Engineer: What stands out on this target is a phenylalanine in a loop, directly after a tyrosine and two prolines. The target is the lasso peptide biosynthesis B2 protein from Nocardia, perhaps only one domain of it, and the binder is a 65-residue minibinder. The sequences are these.

Target: MKFYAWSNGHVIEFDSDANRYSLVDPESSVQLVRGRPEISTMALRQVLRSPKELLPPIQNLADFLNASCIAARMRKSSIAEQLKVIEKRARRFNPTDIESTGPALTELAAVYQHLRSLRVRQPLCLEDSVAGYQFFRRHTSAVQLVIGVRYPPFRAHAWLEADGVLLNDRKETVETMSEIYRWPR

Starting binder: MSVEEFRKELLRKFKNGEISYEEAIEEFKKFLKEKGLDEDDSYENFRFFENLLMQLQMKMDLHFQ

Co-folded model of the target and the binder:
Amino acid sequence: MKFYAWSNGHVIEFDSDANRYSLVDPESSVQLVRGRPEISTMALRQVLRSPKELLPPIQNLADFLNASCIAARMRKSSIAEQLKVIEKRARRFNPTDIESTGPALTELAAVYQHLRSLRVRQPLCLEDSVAGYQFFRRHTSAVQLVIGVRYPPFRAHAWLEADGVLLNDRKETVETMSEIYRWPR
Amino acid sequence: MSVEEFRKELLRKFKNGEISYEEAIEEFKKFLKEKGLDEDDSYENFRFFENLLMQLQMKMDLHFQ
């Protein structure tokens, strides 16, 4: 599947099946850009605080360890392979789960970021987003994995959003990016 | 030196950490101007180089920072 983003007068194509980024001719791609979701807004809220309790609930710790393990095992796989796993695992969400929303969601994000800060090896942004996606999906159906790009120079970045909240990243980093991939839509 | 040979040399330097992304872009732009290629050939060579440099950078970044 192919995805498109506009960045600084350039059009970037991501071919998820080929695991390839490329620059494409803006004139030939104008129609493709018009069929895309709206560019990320400045309305996203970040979570920059510590959790209320230093010792997280046992279930949150267990979810974090499991999610981190899953992400670490596939961190060397291609971006395309990792995204396929994310899309496949999302189909197994339990519909009877009570969802975290509003303040509970922001507290959960504070818990995730705190637990991540205790890791000996700090994950790169795709690994962190894959881990976080697995973690947050157990508590909310609203979580989305986003990949943004920028050119020139070429940069790519991955992060998580839910209900207008940045779960694992800072607004100043995300604001520099143009969205090229989002799961689920 | 041909465009192809210079392109390969810049990619090698970038891969080895001898030059930055921005330096590689500027050196290739400078080289194309000195070669005096027509506008279409210069554009095609530059676009091709940009794509190669982009793919190399992605392989080296190993899933973003």

Analyst: That phenylalanine is the target's F154, after Y151, P152 and P153. Strands holding N19 to L23 and R155 to A158 are also part of the site. Nobody has measured binding here: the structures and the effects alike come from a structure prediction model. The starting binder, our first parent sequence, has no pose the model trusts.

Engineer: Start in the binder's helix 3 with E50L, a charged side chain replaced by a greasy one. What happens to affinity?

Analyst: Predicted affinity falls, so E50 stays. Neither version is placed reliably against the target, so the contacts can't explain why.

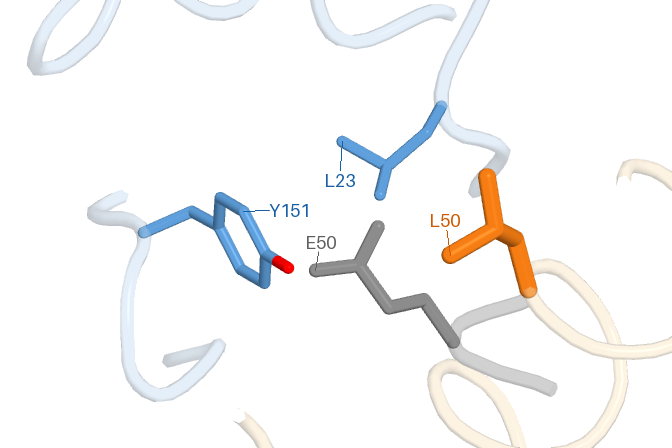
E50L in close-up, with the old side chain in gray, the new one in orange and the target's L23 and Y151 in blue. Dashes in these pictures mark polar contacts in a single prediction; the text counts only contacts that most of the models share.

Engineer: Next is M54I, also in helix 3, a flexible side chain replaced by a stiffer, branched one. Is the binder stickier?

Analyst: Yes, it is predicted to be stickier, and I54 joins the parent sequence. M54 had no dependable placement, whereas I54 nestles against the target's Y21, L23 and F154. A compact greasy side chain probably suits that greasy patch.

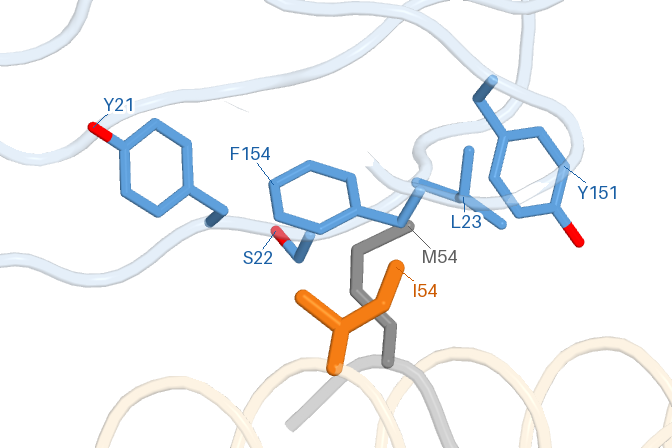
M54I in close-up, with the target's Y21, S22, L23, Y151 and F154.

Engineer: Now helix 2, with E22Y: a charge goes, an aromatic ring arrives. Does the binder engage the target more strongly?

Analyst: Yes, more strongly, by prediction, and Y22 is kept. E22 only grazed the target's P153. Y22 rests against P153, and its side chain hydrogen-bonds to the backbone of P152. The binder's neighboring Y21 also gains packing on P152. Aromatic rings tend to sit well on prolines, which may be the reason.

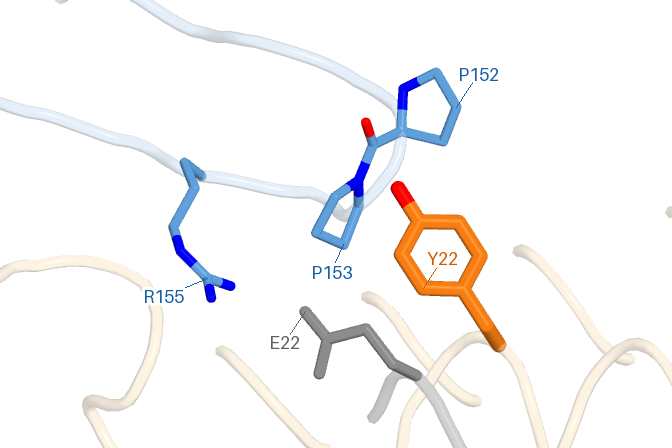
E22Y in close-up, with the target's P152, P153 and R155.

Engineer: Then the binder's own Y21, next door. Is Y21I an upgrade or a downgrade?

Analyst: A downgrade, and a large one in the predictions; Y21 stays. It lay against the target's Y151, P152 and P153 and hydrogen-bonded to Y151. With I21 the trusted pose disappears. The likely loss is the flat aromatic face, which isoleucine can't supply.

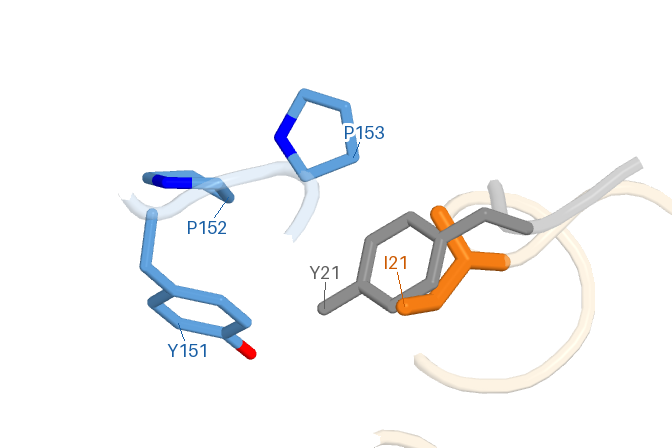
Y21I in close-up, with the target's Y151, P152 and P153.

Engineer: This round pairs two helix 3 substitutions, N51F and I54R. Is the result a stronger binder than the parent sequence, or a weaker one?

Analyst: A much weaker one, as modelled, and neither change is kept. N51 had packed on the target's S22 and L23, with its side chain hydrogen-bonded to L23's backbone. I54 had covered the target's Y21, L23, Y151 and F154. The double variant has no reliable pose. A charged arginine in a greasy patch is a plausible problem, but the pair can't be split into separate effects.

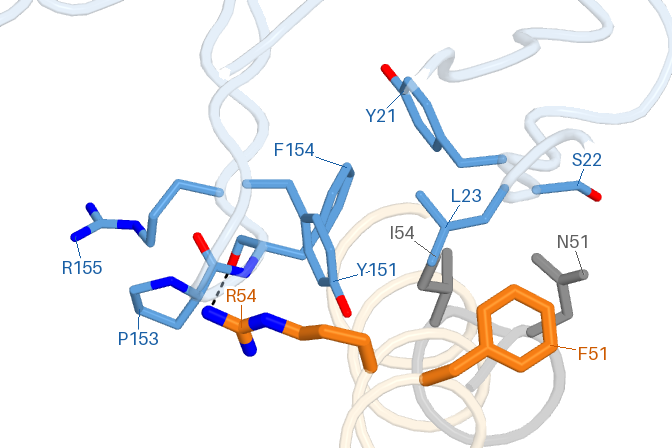
N51F and I54R in close-up, with the target's Y21, S22, L23, Y151, P153, F154 and R155.

Engineer: Keep position 54 but try a ring: I54Y. Is it a poorer binder than the parent sequence?

Analyst: Yes, far poorer, according to the predictions, so I54 remains. The isoleucine's packing on Y21, L23, Y151 and F154 of the target gives way to an untrustworthy pose. Tyrosine is probably too big for the space.

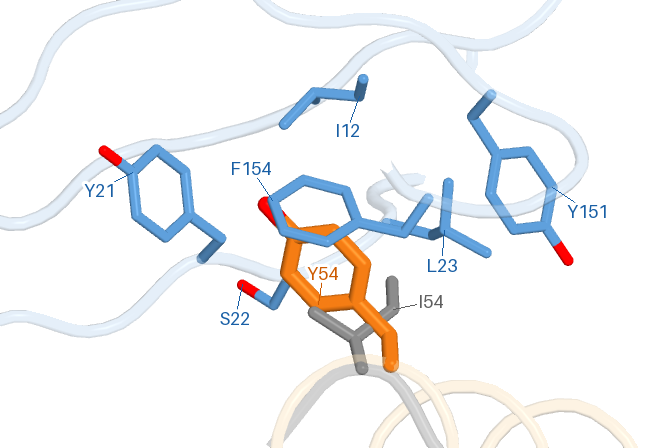
I54Y laid onto the earlier design's pose, with the target's I12, Y21, S22, L23, Y151 and F154.

Engineer: Another pair: E50Q, which removes a charge in helix 3, and H63N, in the loop just after it. What happens to affinity?

Analyst: Predicted affinity rises, and both substitutions enter the parent sequence. Q50 keeps E50's packing on the target's L23 but drops its hydrogen bond to Y151. H63 had packed on F154 and paired backbone to backbone with A156; N63 pairs that way with C125 instead. Elsewhere, the binder's Y43 gains a hydrogen bond to the target's D25, and R47 a salt bridge to it. Those new polar links may explain the gain, but the credit can't be divided between the two substitutions.

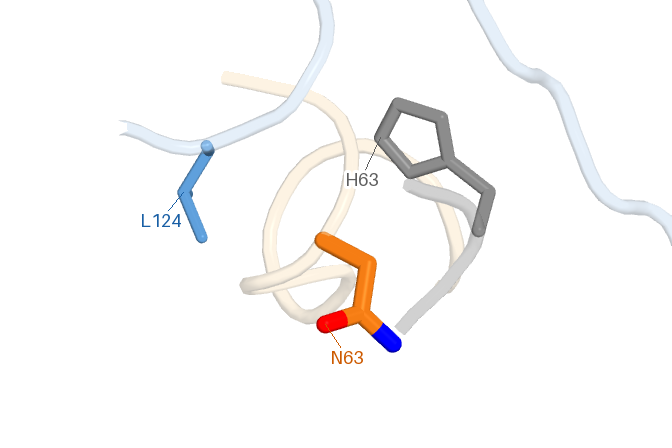
H63N, with the old binder laid onto the new pose, beside the target's L124.

Engineer: Stay at that loop position with N63Y. Is it stickier?

Analyst: No, about equally sticky by prediction, so N63 stays. Y63 loses the backbone pairing with the target's C125 and packs on L124, while the binder's Q57 picks up packing on F154. Gains and losses plausibly cancel.

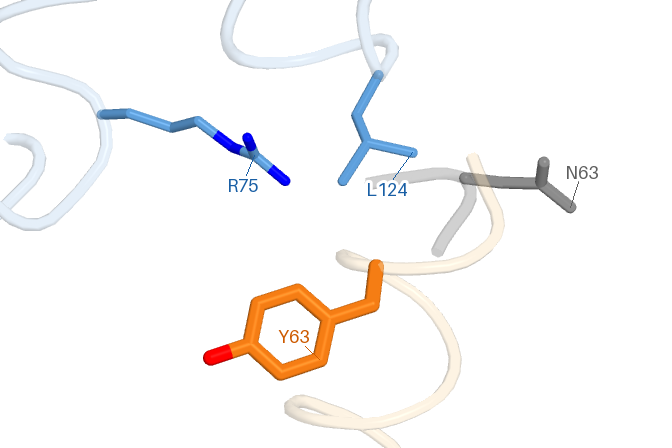
N63Y, with the old binder laid onto the new pose, beside the target's R75 and L124.

Engineer: Back to 54 with I54F, a ring without tyrosine's hydroxyl. Does the binder engage the target more strongly?

Analyst: No, far less strongly, the model suggests, and I54 holds its place. That is instructive, because F54 keeps every contact I54 had and adds the target's I12 and S22. But the binder's N51 loses its packing on S22 and its hydrogen bond to L23's backbone. The bulkier ring probably crowds out that neighbor.

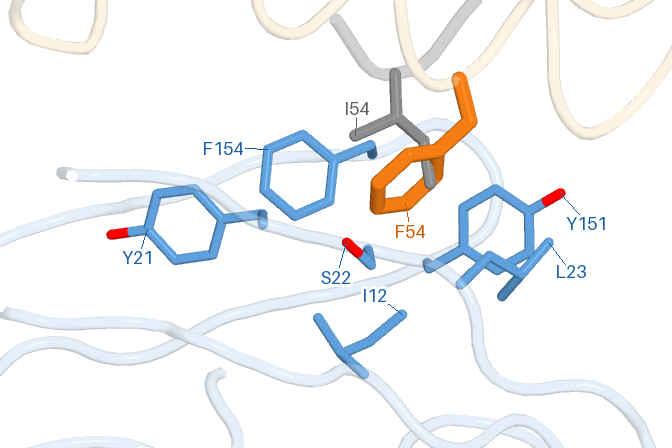
I54F in close-up, with the target's I12, Y21, S22, L23, Y151 and F154.

Engineer: Further up helix 3, R47A trims a long charged side chain to a stub. Upgrade or downgrade?

Analyst: A predicted downgrade, so R47 is retained. Arginine packs on the target's L23 and forms a salt bridge with D25. A47 makes no lasting contact, presumably because it is short and uncharged.

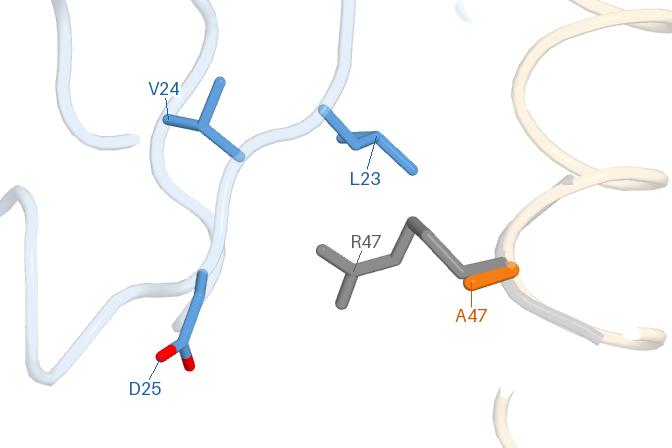
R47A in close-up, with the target's L23, V24 and D25.

Engineer: Now N51T, one small polar side chain for another. A stronger binder or a weaker one?

Analyst: Much weaker, on the computed ranking; N51 stays. T51 still packs on the target's S22 but loses the hydrogen bond to L23's backbone. The binder's Y43 and R47 also let go of D25, and R47 leaves L23. A new hydrogen bond from Q65's backbone to the target's H157 doesn't compensate. Threonine lacks asparagine's amide group, which probably matters here.

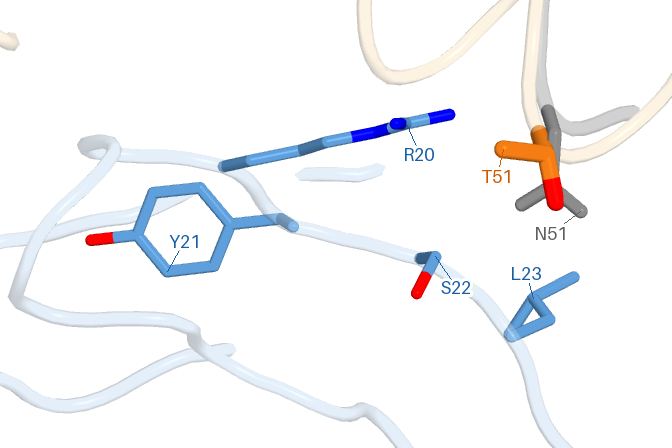
N51T in close-up, with the target's R20, Y21, S22 and L23.

Engineer: R47G removes the side chain at 47 altogether. Is it a poorer binder than the parent sequence?

Analyst: Yes, much poorer in the predictions, and R47 is kept. The packing on the target's L23 and the salt bridge to D25 both vanish, as does Y43's hydrogen bond to D25. N63 gains packing on F154, without rescuing the design. Glycine has no side chain to replace what arginine did, and it may also loosen the helix.

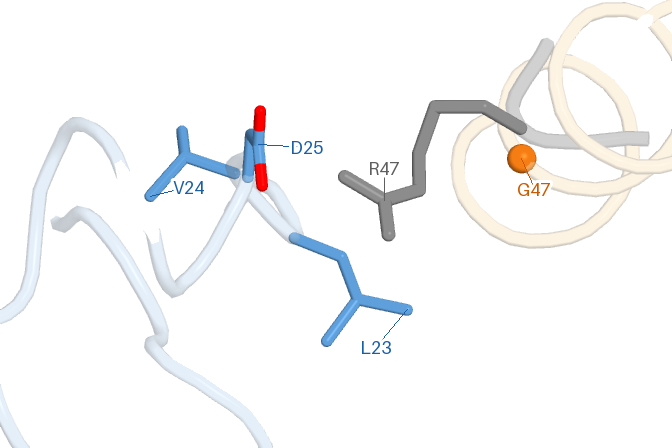
R47G in close-up, with the target's L23, V24 and D25.

Engineer: Near the end of helix 3, L62E swaps grease for negative charge. What does that do to affinity?

Analyst: Predicted affinity holds steady, and L62 stays. Both side chains only skim the target's L124, so in this pose there is probably little to win or lose.

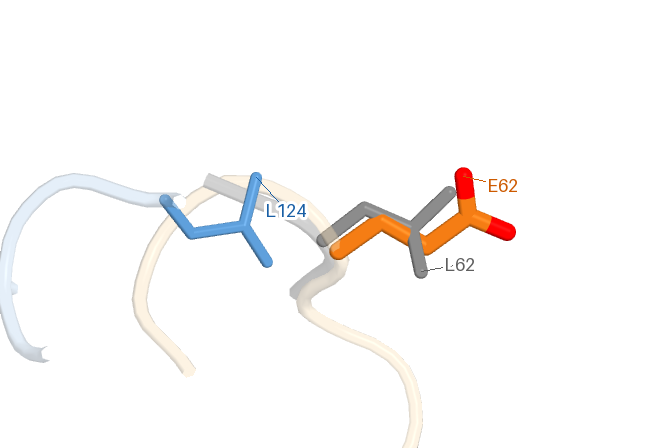
L62E in close-up, with the target's L124.

Engineer: Another double substitution in helix 3: I54F with Q55W. Stickier?

Analyst: No, far less sticky, as predicted, and the parent sequence is unchanged. I54's greasy contacts and Q55's packing on the target's R20 give way to a pose that can't be trusted. I54F alone was already much worse, so this round says little about Q55W itself.

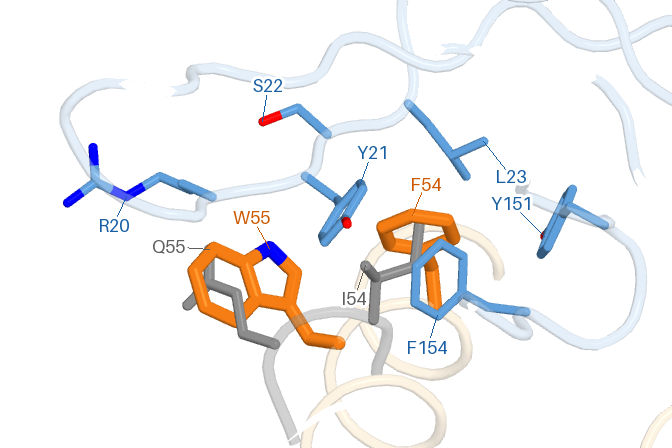
I54F and Q55W in close-up, with the target's R20, Y21, S22, L23, Y151 and F154.

Engineer: And R47P together with N51H. Does the binder engage the target more strongly?

Analyst: No, far less strongly by prediction; R47 and N51 both stay. R47's contacts with the target's L23 and D25, and N51's with S22 and L23's backbone, have no reliable counterpart in the variant. Proline tends to break helices, a likely contributor, though the two effects can't be separated.

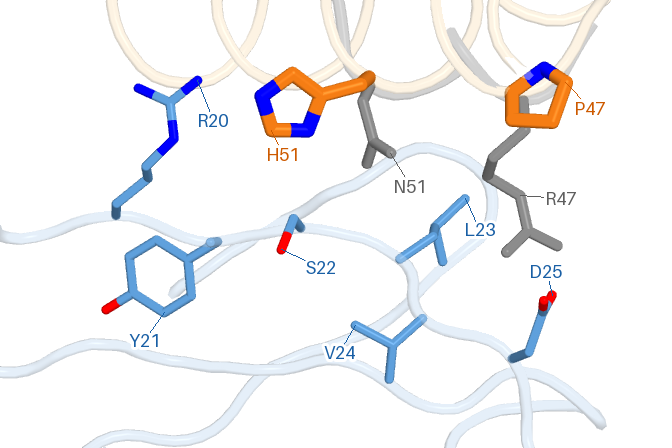
R47P and N51H laid onto the earlier design's pose, with the target's R20, Y21, S22, L23, V24 and D25.

Engineer: Return to helix 2 with Y21W, one aromatic for a larger one. Upgrade or downgrade?

Analyst: An upgrade, the predictions say, and W21 joins the parent sequence. It still packs on the target's Y151, P152 and P153, though the hydrogen bond to Y151 is gone. The pose also shifts: Q57 now touches F154 and R155, and D61 touches R155, while F64 leaves C125, L126 and I147. Tryptophan's broader aromatic surface plausibly outweighs the lost hydrogen bond.

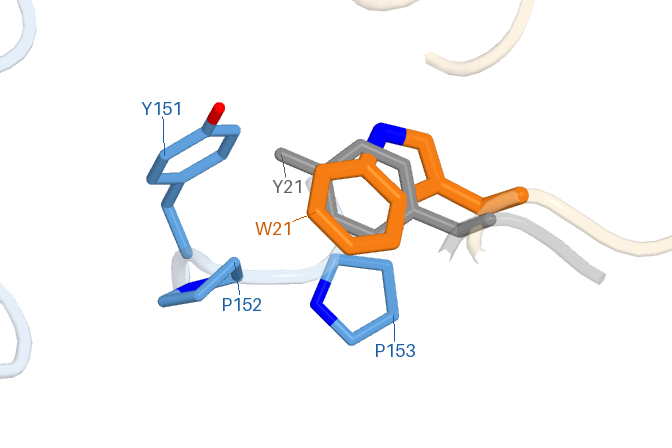
Y21W in close-up, with the target's Y151, P152 and P153.

Engineer: M58I puts a branched side chain into the middle of helix 3. Stronger or weaker than the parent sequence?

Analyst: Weaker, by prediction, so M58 is kept. I58 still packs on the target's Y21 and F154 but loses I79. Isoleucine is shorter than methionine, which probably costs it that contact.

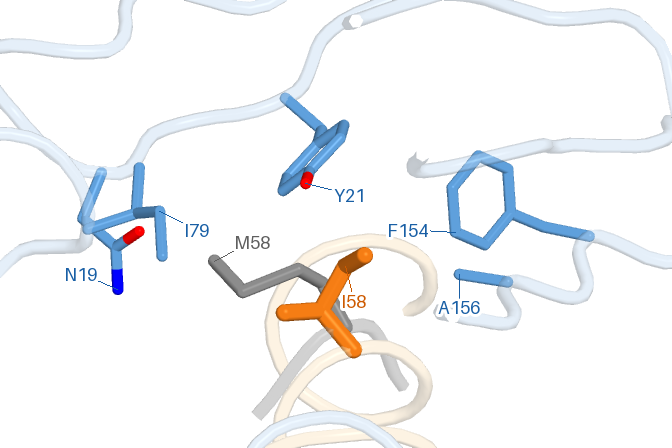
M58I in close-up, with the target's N19, Y21, I79, F154 and A156.

Engineer: So which design ends up best?

Analyst: The parent sequence carrying Y21W, E22Y, E50Q, M54I and H63N. It is predicted to bind far better than the starting binder, with a confidently modelled interface.

Best design: MSVEEFRKELLRKFKNGEISWYEAIEEFKKFLKEKGLDEDDSYENFRFFQNLLIQLQMKMDLNFQ

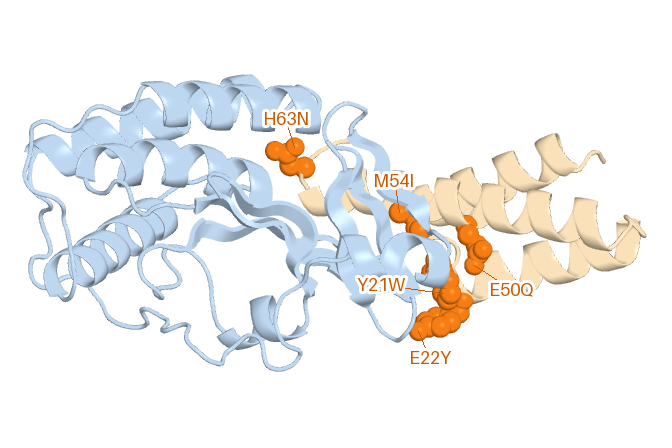
The whole complex, target in pale blue and binder in pale orange, with the side chains that differ from the start as orange spheres.

Engineer: What does this target want from a binder?

Analyst: The predictions favor aromatic rings from helix 2 on the Y151 to P153 stretch: tryptophan over tyrosine at 21, with isoleucine far behind, and tyrosine over glutamate at 22. At 54, facing the target's Y21, L23, Y151 and F154, they favor compact, greasy isoleucine. Methionine ranks lower, and the larger rings much lower.

Engineer: And the polar positions?

Analyst: Asparagine at 51 looks valuable for its hydrogen bond to L23's backbone; threonine is much worse, while phenylalanine and histidine were tried only in pairs. At 47, alanine and glycine both lose to arginine. Still, its salt bridge to D25 isn't among the final interface contacts, so its role there is less certain. At 50, leucine did worse than glutamate in the starting binder, and glutamine's benefit can't be separated from H63N.

Engineer: What about the far end of helix 3?

Analyst: Methionine at 58 is favored for reaching I79 as well as Y21 and F154. D61 forms a salt bridge with the target's R155, a sensible charge match, though no substitution tested it. L62 tolerated glutamate before the pose shifted, but it now packs on I79, L126, A156 and H157, so that tolerance may not last. Above all, the predictions favor avoiding oversized rings at 54, loss of the aromatic at 21, and anything that costs N51 its hydrogen bond.